Researcher: The target is PhoP, an alkaline phosphatase synthesis transcriptional regulatory protein from Planctomycetota, possibly just one domain of it. The binder is a 70-residue minibinder.

Target sequence: MEIKKILIAEDNPGLARVLAFKFKSCGYTPVSCADGQLAWDAFQADQFAAVVSDQEMPNMTGVELCQHVRSVNPDIPLFLVTGRQLELANTDAVASLDLSQIFAKPFSPGNVVKAVEAAIVKCGASA

Starting binder: NNQAFEDFLKPGNITLEQLLRIQDRYDEITERLYEEAEKLSPEEREELYREHRYFYRVFLRALDKFEAQQ

Backbone model:
Amino acid sequence: MEIKKILIAEDNPGLARVLAFKFKSCGYTPVSCADGQLAWDAFQADQFAAVVSDQEMPNMTGVELCQHVRSVNPDIPLFLVTGRQLELANTDAVASLDLSQIFAKPFSPGNVVKAVEAAIVKCGASA
Amino acid sequence: NNQAFEDFLKPGNITLEQLLRIQDRYDEITERLYEEAEKLSPEEREELYREHRYFYRVFLRALDKFEAQQ
């Protein structure tokens, strides 16, 4: 079974729609959540091929969401988007998460989808 | 040039093809900001940010219009 769902955690509704439309136009099924807790609830209720999360969210940060995901799935591709890429990349918390990539804002939706596709293919090839 | 994309927001339905063209333009602008902003002069960078803000709004309005047609 080919999993095409992509979990998008983004509290800015415009950015969420823009990113989701790009994933949909590329053949994926985006599932958008407006905060990290909702995203964690969604992750536990379904099967996803990858997670793309904003770092700066209410209730649960992107790093916290990724920590929860890693507690139950060591292999799924994880991506963060942040306005503070350099500062975030240098933290011990990020080092332990095995993130596929951190994107700085502003980001290209096309580049995010390309990176996610590459990570999904690599994960599937390793299987 | 913003003028061609304003035509998509005129009365009448928007097609998926038109929406995809707006998406492509938005993607090009954001790619330039992400990859090239530090190489641009301050004036060029300001222009590119203004284009980004404009096309972001156009894209959201086009999405609203397309979804209302469904």

Where is the site?

Modeller: One side is a target helix bearing G14, L15, R17, V18, F21, K22 and S25, with N12 just before it. The other runs from the strand at F103 and A104, through the P106–S108 loop, into a helix at P109–N111. The binder lays its second and third helices across both. Every structure and binding change here is a computational prediction, not an observation. Each trial is compared with the parent, the best design up to that point.

Researcher: The first trial combines Q23H and P42G. Binder Q23, in helix 2, rests against target F21 and K22 and hydrogen-bonds to S25 and the K22 backbone. P42, in helix 3, has no lasting target contact. Is the binder improved?

Modeller: It appears so in the prediction, and this becomes the parent. H23 keeps F21 and K22, reaches P109, and trades the old hydrogen bonds for one to the V18 backbone. Binder L16 gains contact with F21 while L63 loses it. The histidine ring plausibly bridges the two sides of the site, though G42, still away from the target, may contribute.

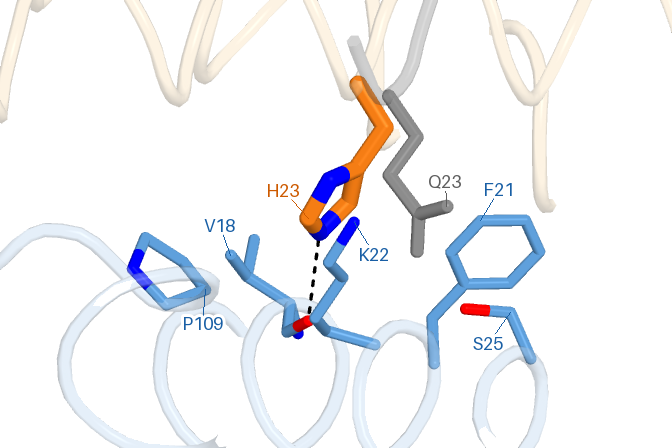
Q23H with target V18, F21, K22, S25 and P109; close-ups show the old side chain gray, the new one orange and target residues blue. The close-ups each come from a single predicted structure, whose polar contacts are dashed; the discussion ignores those that don't recur across predictions.

Researcher: Binder D64, in helix 3, forms a salt bridge with target R17. Sort D64V: stronger binder, weaker binder or no change?

Modeller: A much weaker binder, as modelled. Valine touches R17 but cannot pair with its charge. Binder L60 gains contact with R17 and L63 with F21, yet H23, Y26 and Y56 all lose target V18. The salt bridge probably helps position the whole interface.

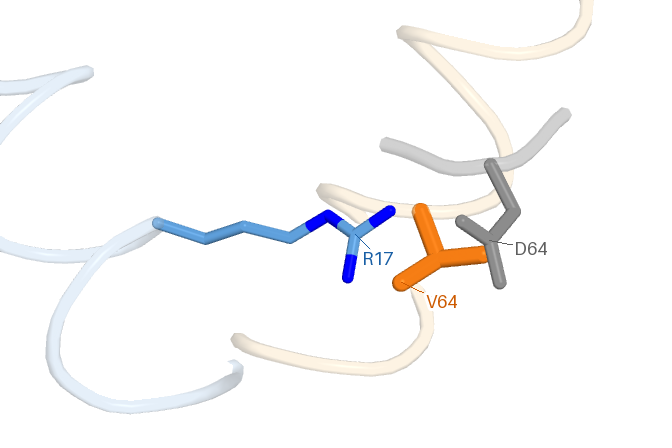
D64V beside target R17.

Researcher: Binder L60, in helix 3, lies against target G14. Is L60Y predicted to improve on the parent?

Modeller: No, it is a large step backward, with no reliable bound arrangement. Glycine lets a neighbouring helix come close, so there may be no room for tyrosine.

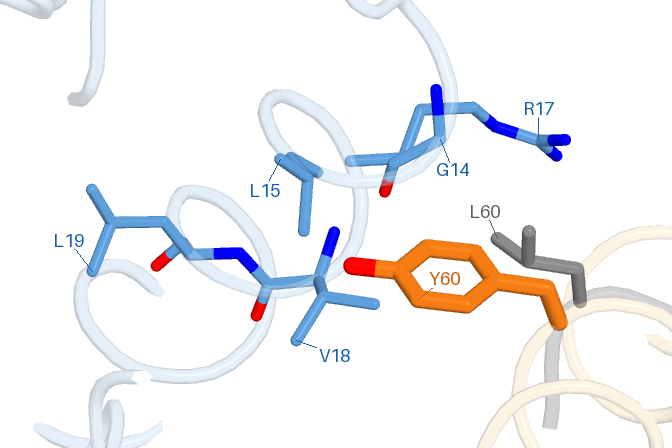
L60Y laid onto the parent's pose, with target G14, L15, R17, V18 and L19.

Researcher: Binder Y26, in helix 2, touches target V18 and P109, and E67, in helix 3, forms a salt bridge with R17. Is Y26W with E67A an upgrade?

Modeller: No, it is a steep predicted downgrade, and the binder's placement becomes uncertain. Tryptophan may crowd the space between V18 and P109, while alanine gives up a charge pair. Either could be responsible.

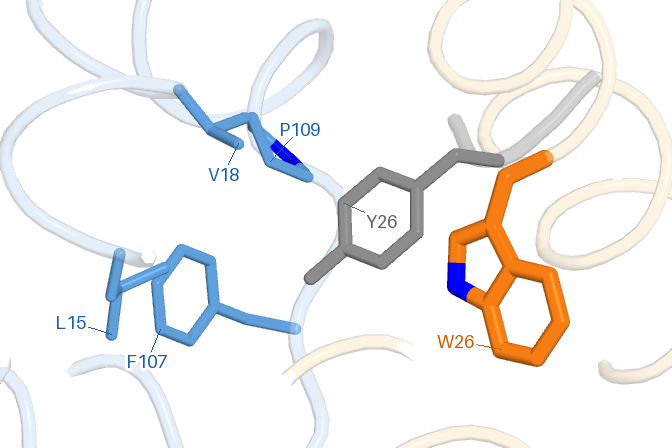
Y26W with target L15, V18, F107 and P109.

Researcher: Binder D27, in helix 2, touches target P109 and hydrogen-bonds to S108 and the G110 backbone. Y56, in helix 3, covers G14 and V18 and hydrogen-bonds to N12 and the L15 backbone. Would D27M with Y56M hurt the grip?

Modeller: Yes, predicted binding weakens greatly, and no convincing complex emerges. Aspartate suits the start of a helix, where backbone NH groups lack partners, and methionine is a poor substitute. The aromatic ring at 56 also goes, so the blame cannot be divided.

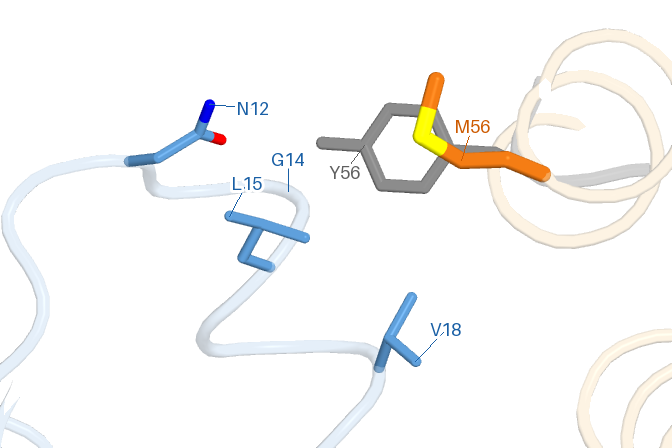
Y56M laid onto the parent's pose, with target N12, G14, L15 and V18.

Researcher: In binder helix 3, H52 grazes target P106 and L60 sits against G14. Is the binder improved by H52S with L60G?

Modeller: It appears not; computed binding worsens sharply, with no dependable placement. Glycine removes leucine's nonpolar surface and tends to destabilize helices. Together with the tyrosine result, that suggests 60 needs a medium-sized side chain, although H52S could share the blame.

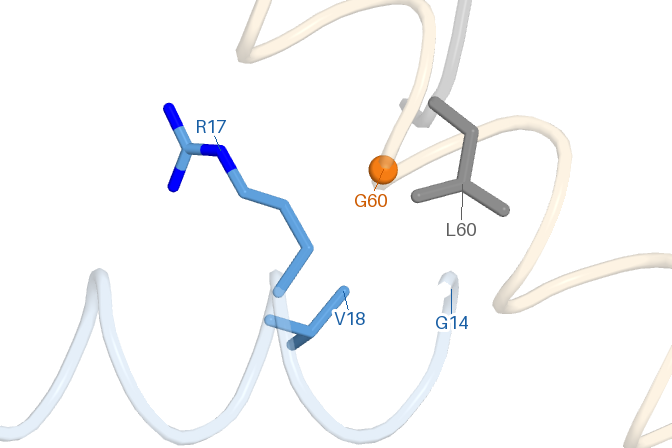
L60G with target G14, R17 and V18.

Researcher: Binder Y26 lies between target V18 and P109, and L63, in helix 3, leans on R17. Where does Y26F with L63F fall: stronger, weaker or unchanged?

Modeller: Far weaker in the prediction, which cannot place the binder with confidence. Y26F removes only a hydroxyl, and no hydrogen bond from it to the target is evident. Added bulk at 63 might be the trouble, but the contacts do not settle it.

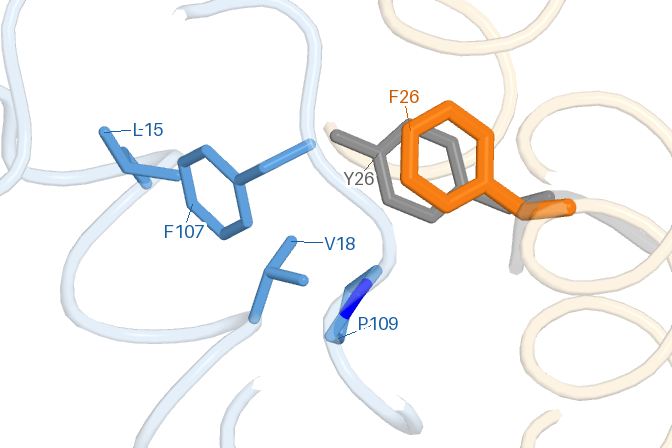
Y26F with target L15, V18, F107 and P109.

Researcher: Binder F59, in helix 3, covers target V18 and F21, and Y26 meets V18 and P109. Is Y26H with F59I expected to beat the parent?

Modeller: No, it is a big step backward, and the bound geometry is unresolved. Histidine is smaller and more polar than tyrosine, and isoleucine lacks phenylalanine's broad face. Together they probably cover V18 poorly.

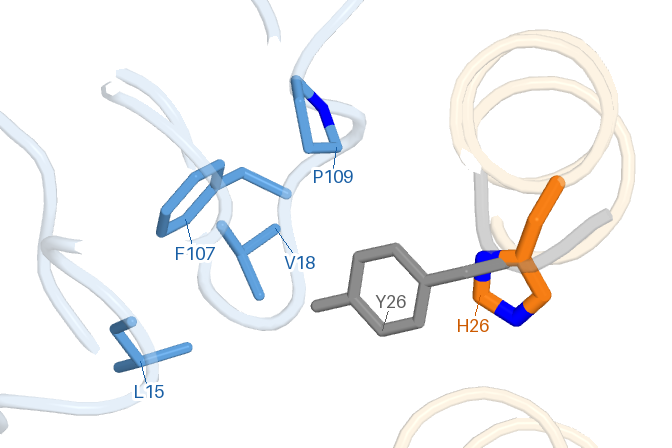
Y26H laid onto the parent's pose, with target L15, V18, F107 and P109.

Researcher: Binder D24, in helix 2, only brushes target K22, while Y26 spans V18 and P109. Is D24L with Y26I an upgrade?

Modeller: No, the model makes it a large downgrade. I26 keeps P109 but loses V18, though binder H23 now leans on that valine. L24 makes no persistent contact. Isoleucine may be too short to span the gap, and removing an acid near K22 may also cost something.

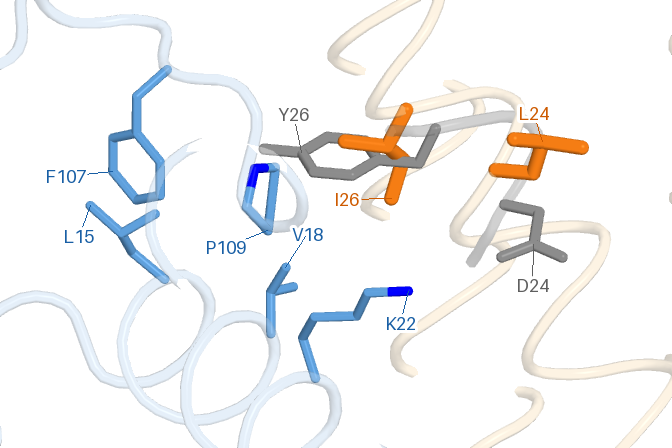
Y26I and D24L with target L15, V18, K22, F107 and P109.

Researcher: Binder L20, in helix 2, rests on target F21. Would L20H hurt the grip?

Modeller: No, it is predicted to improve it, and this becomes the parent. H20 keeps F21 and also touches S25. A polar ring plausibly suits this edge, where an aromatic side chain neighbours a hydroxyl.

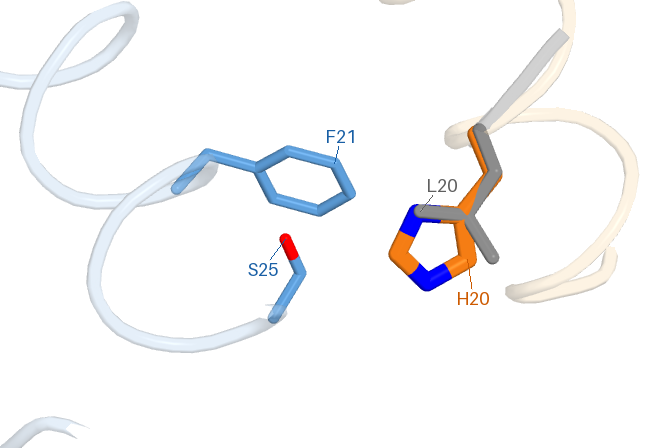
L20H with target F21 and S25.

Researcher: Binder E31, in helix 2, skims target S108 and N111, and F66, in helix 3, has no regular target contact. Is the binder improved by E31R with F66Y?

Modeller: It appears not; predicted binding hardly changes, so the parent stays. Y66 remains off the target, and binder D27 gains contact with P109. R31 comes near target K114, another positive charge, which might offset any benefit.

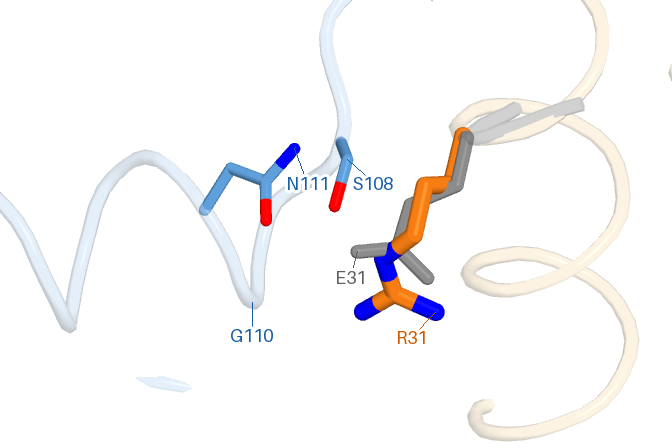
E31R with target S108, G110 and N111.

Researcher: Next E31R is paired with H52M. Binder E31 lightly touches target S108 and N111, as H52 does P106. Stronger, weaker or no change?

Modeller: A stronger binder, as computed, and the new parent carries both edits. R31 remains marginal, while M52 settles against P106. Binder T30 trades P106 for a hydrogen bond to the F107 backbone, D27 gains P109, and Y34 gains F103. Methionine's flexible, nonpolar chain suits a proline ring and is the likelier cause, though it is not tested alone.

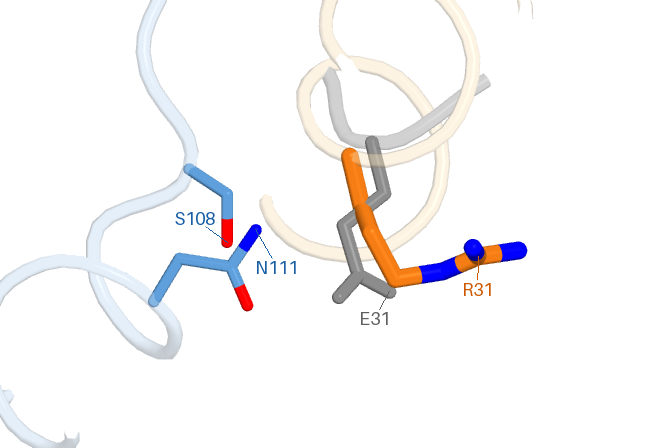
E31R with target S108 and N111.

Researcher: Binder Y56 lies over target G14, L15 and V18, hydrogen-bonding to N12 and the L15 backbone. Is Y56F predicted to improve on the parent?

Modeller: No, they are roughly equal, and tyrosine stays. F56 loses the hydrogen bonds but covers the same residues, suggesting that the ring matters more than the hydroxyl.

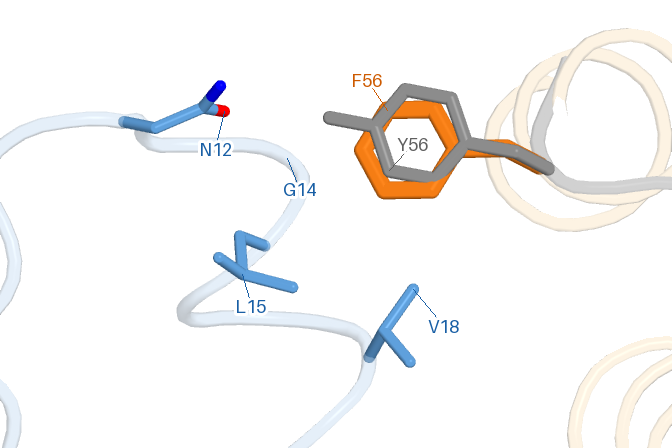
Y56F with target N12, G14, L15 and V18.

Researcher: Binder K10 sits in a loop with no sustained target contact. Is K10R an upgrade?

Modeller: No, it is a sideways move in the prediction and is not kept. Arginine preserves the charge and likewise stays clear of the target.

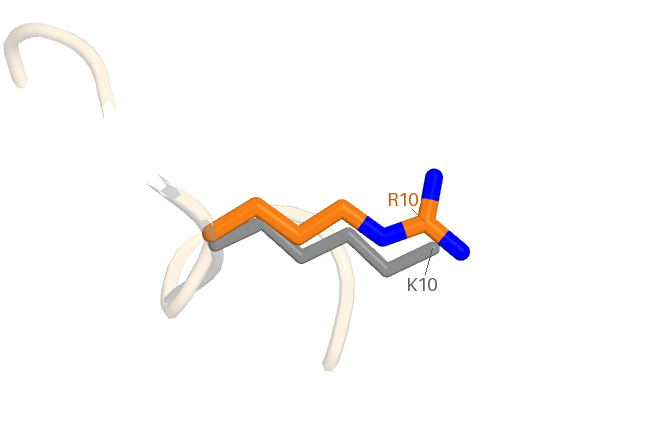
K10R, with no target residue near enough to draw.

Researcher: Binder E35, in helix 2, hydrogen-bonds to target N111. Would E35D hurt the grip?

Modeller: No, binding is expected to hold steady, and the parent is unchanged. D35 keeps the hydrogen bond, so the shorter acid apparently reaches well enough. Binder H20 also picks up S25 in this model, a contact that seems to come and go.

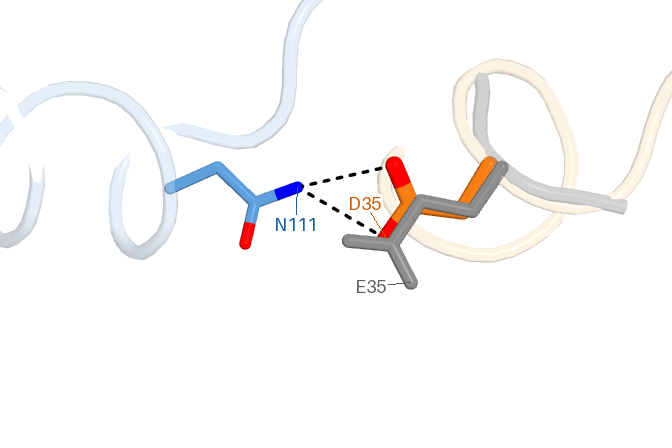
E35D beside target N111.

Researcher: Binder E17, in helix 2, makes no stable target contact, while Y56 covers target G14, L15 and V18 and hydrogen-bonds to N12 and the L15 backbone. Is the binder improved by E17D with Y56F?

Modeller: It appears not; predicted binding is about the same, and neither edit is kept. D17 stays off the target, and F56 again preserves the packing without the hydrogen bonds.

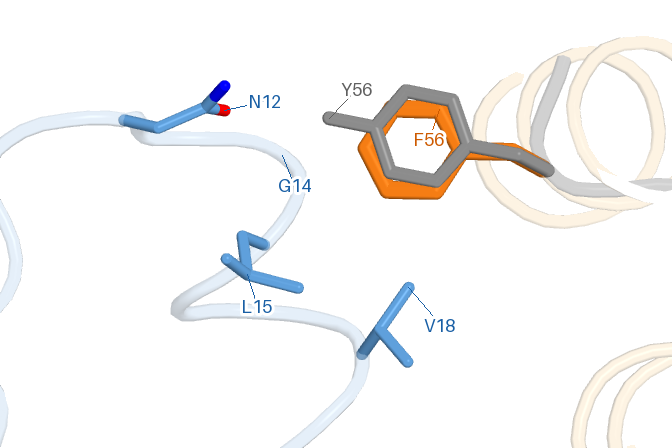
Y56F with target N12, G14, L15 and V18.

Researcher: Which design is best overall?

Modeller: The one carrying L20H, Q23H, E31R, P42G and H52M. It is predicted to bind far better than the start, with a confidently modelled interface.

Final binder: NNQAFEDFLKPGNITLEQLHRIHDRYDEITRRLYEEAEKLSGEEREELYREMRYFYRVFLRALDKFEAQQ

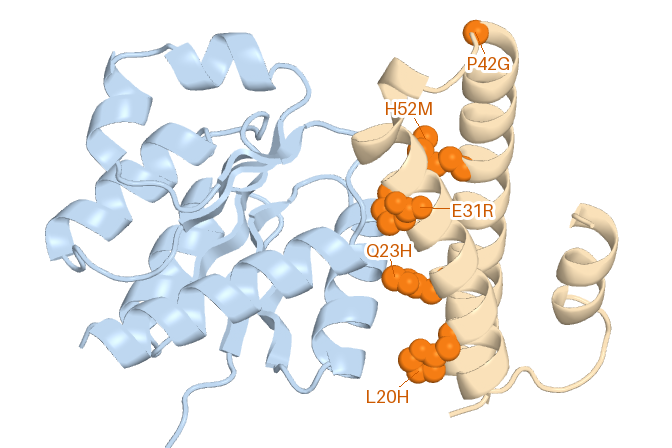
The final complex, target pale blue and binder pale orange, with side chains that differ from the start as orange spheres.

Researcher: What does this target want from a binder?

Modeller: The predictions favor aromatic cover around target V18, from binder Y26, F59 and either tyrosine or phenylalanine at 56. Target F21 takes binder L16 and L19, with histidines at 20 and 23. Opposite G14 they favor leucine at 60, and facing R17, acids at 64 and probably 67, with L63 alongside.

On the other side, they favor nonpolar contact with target P106 from binder M52, L33 and Y49, with Y34 over F103 and A104. Hydrogen bonds come from binder D27 to S108 and G110, T30 to the F107 backbone, and either acid at 35 to N111.

They argue against valine at 64 and tyrosine at 60. Shrinking 60 or replacing Y26, D27, F59, L63 or E67 also looks risky, though that evidence comes only from paired edits. Conservative swaps away from the interface offer little predicted gain.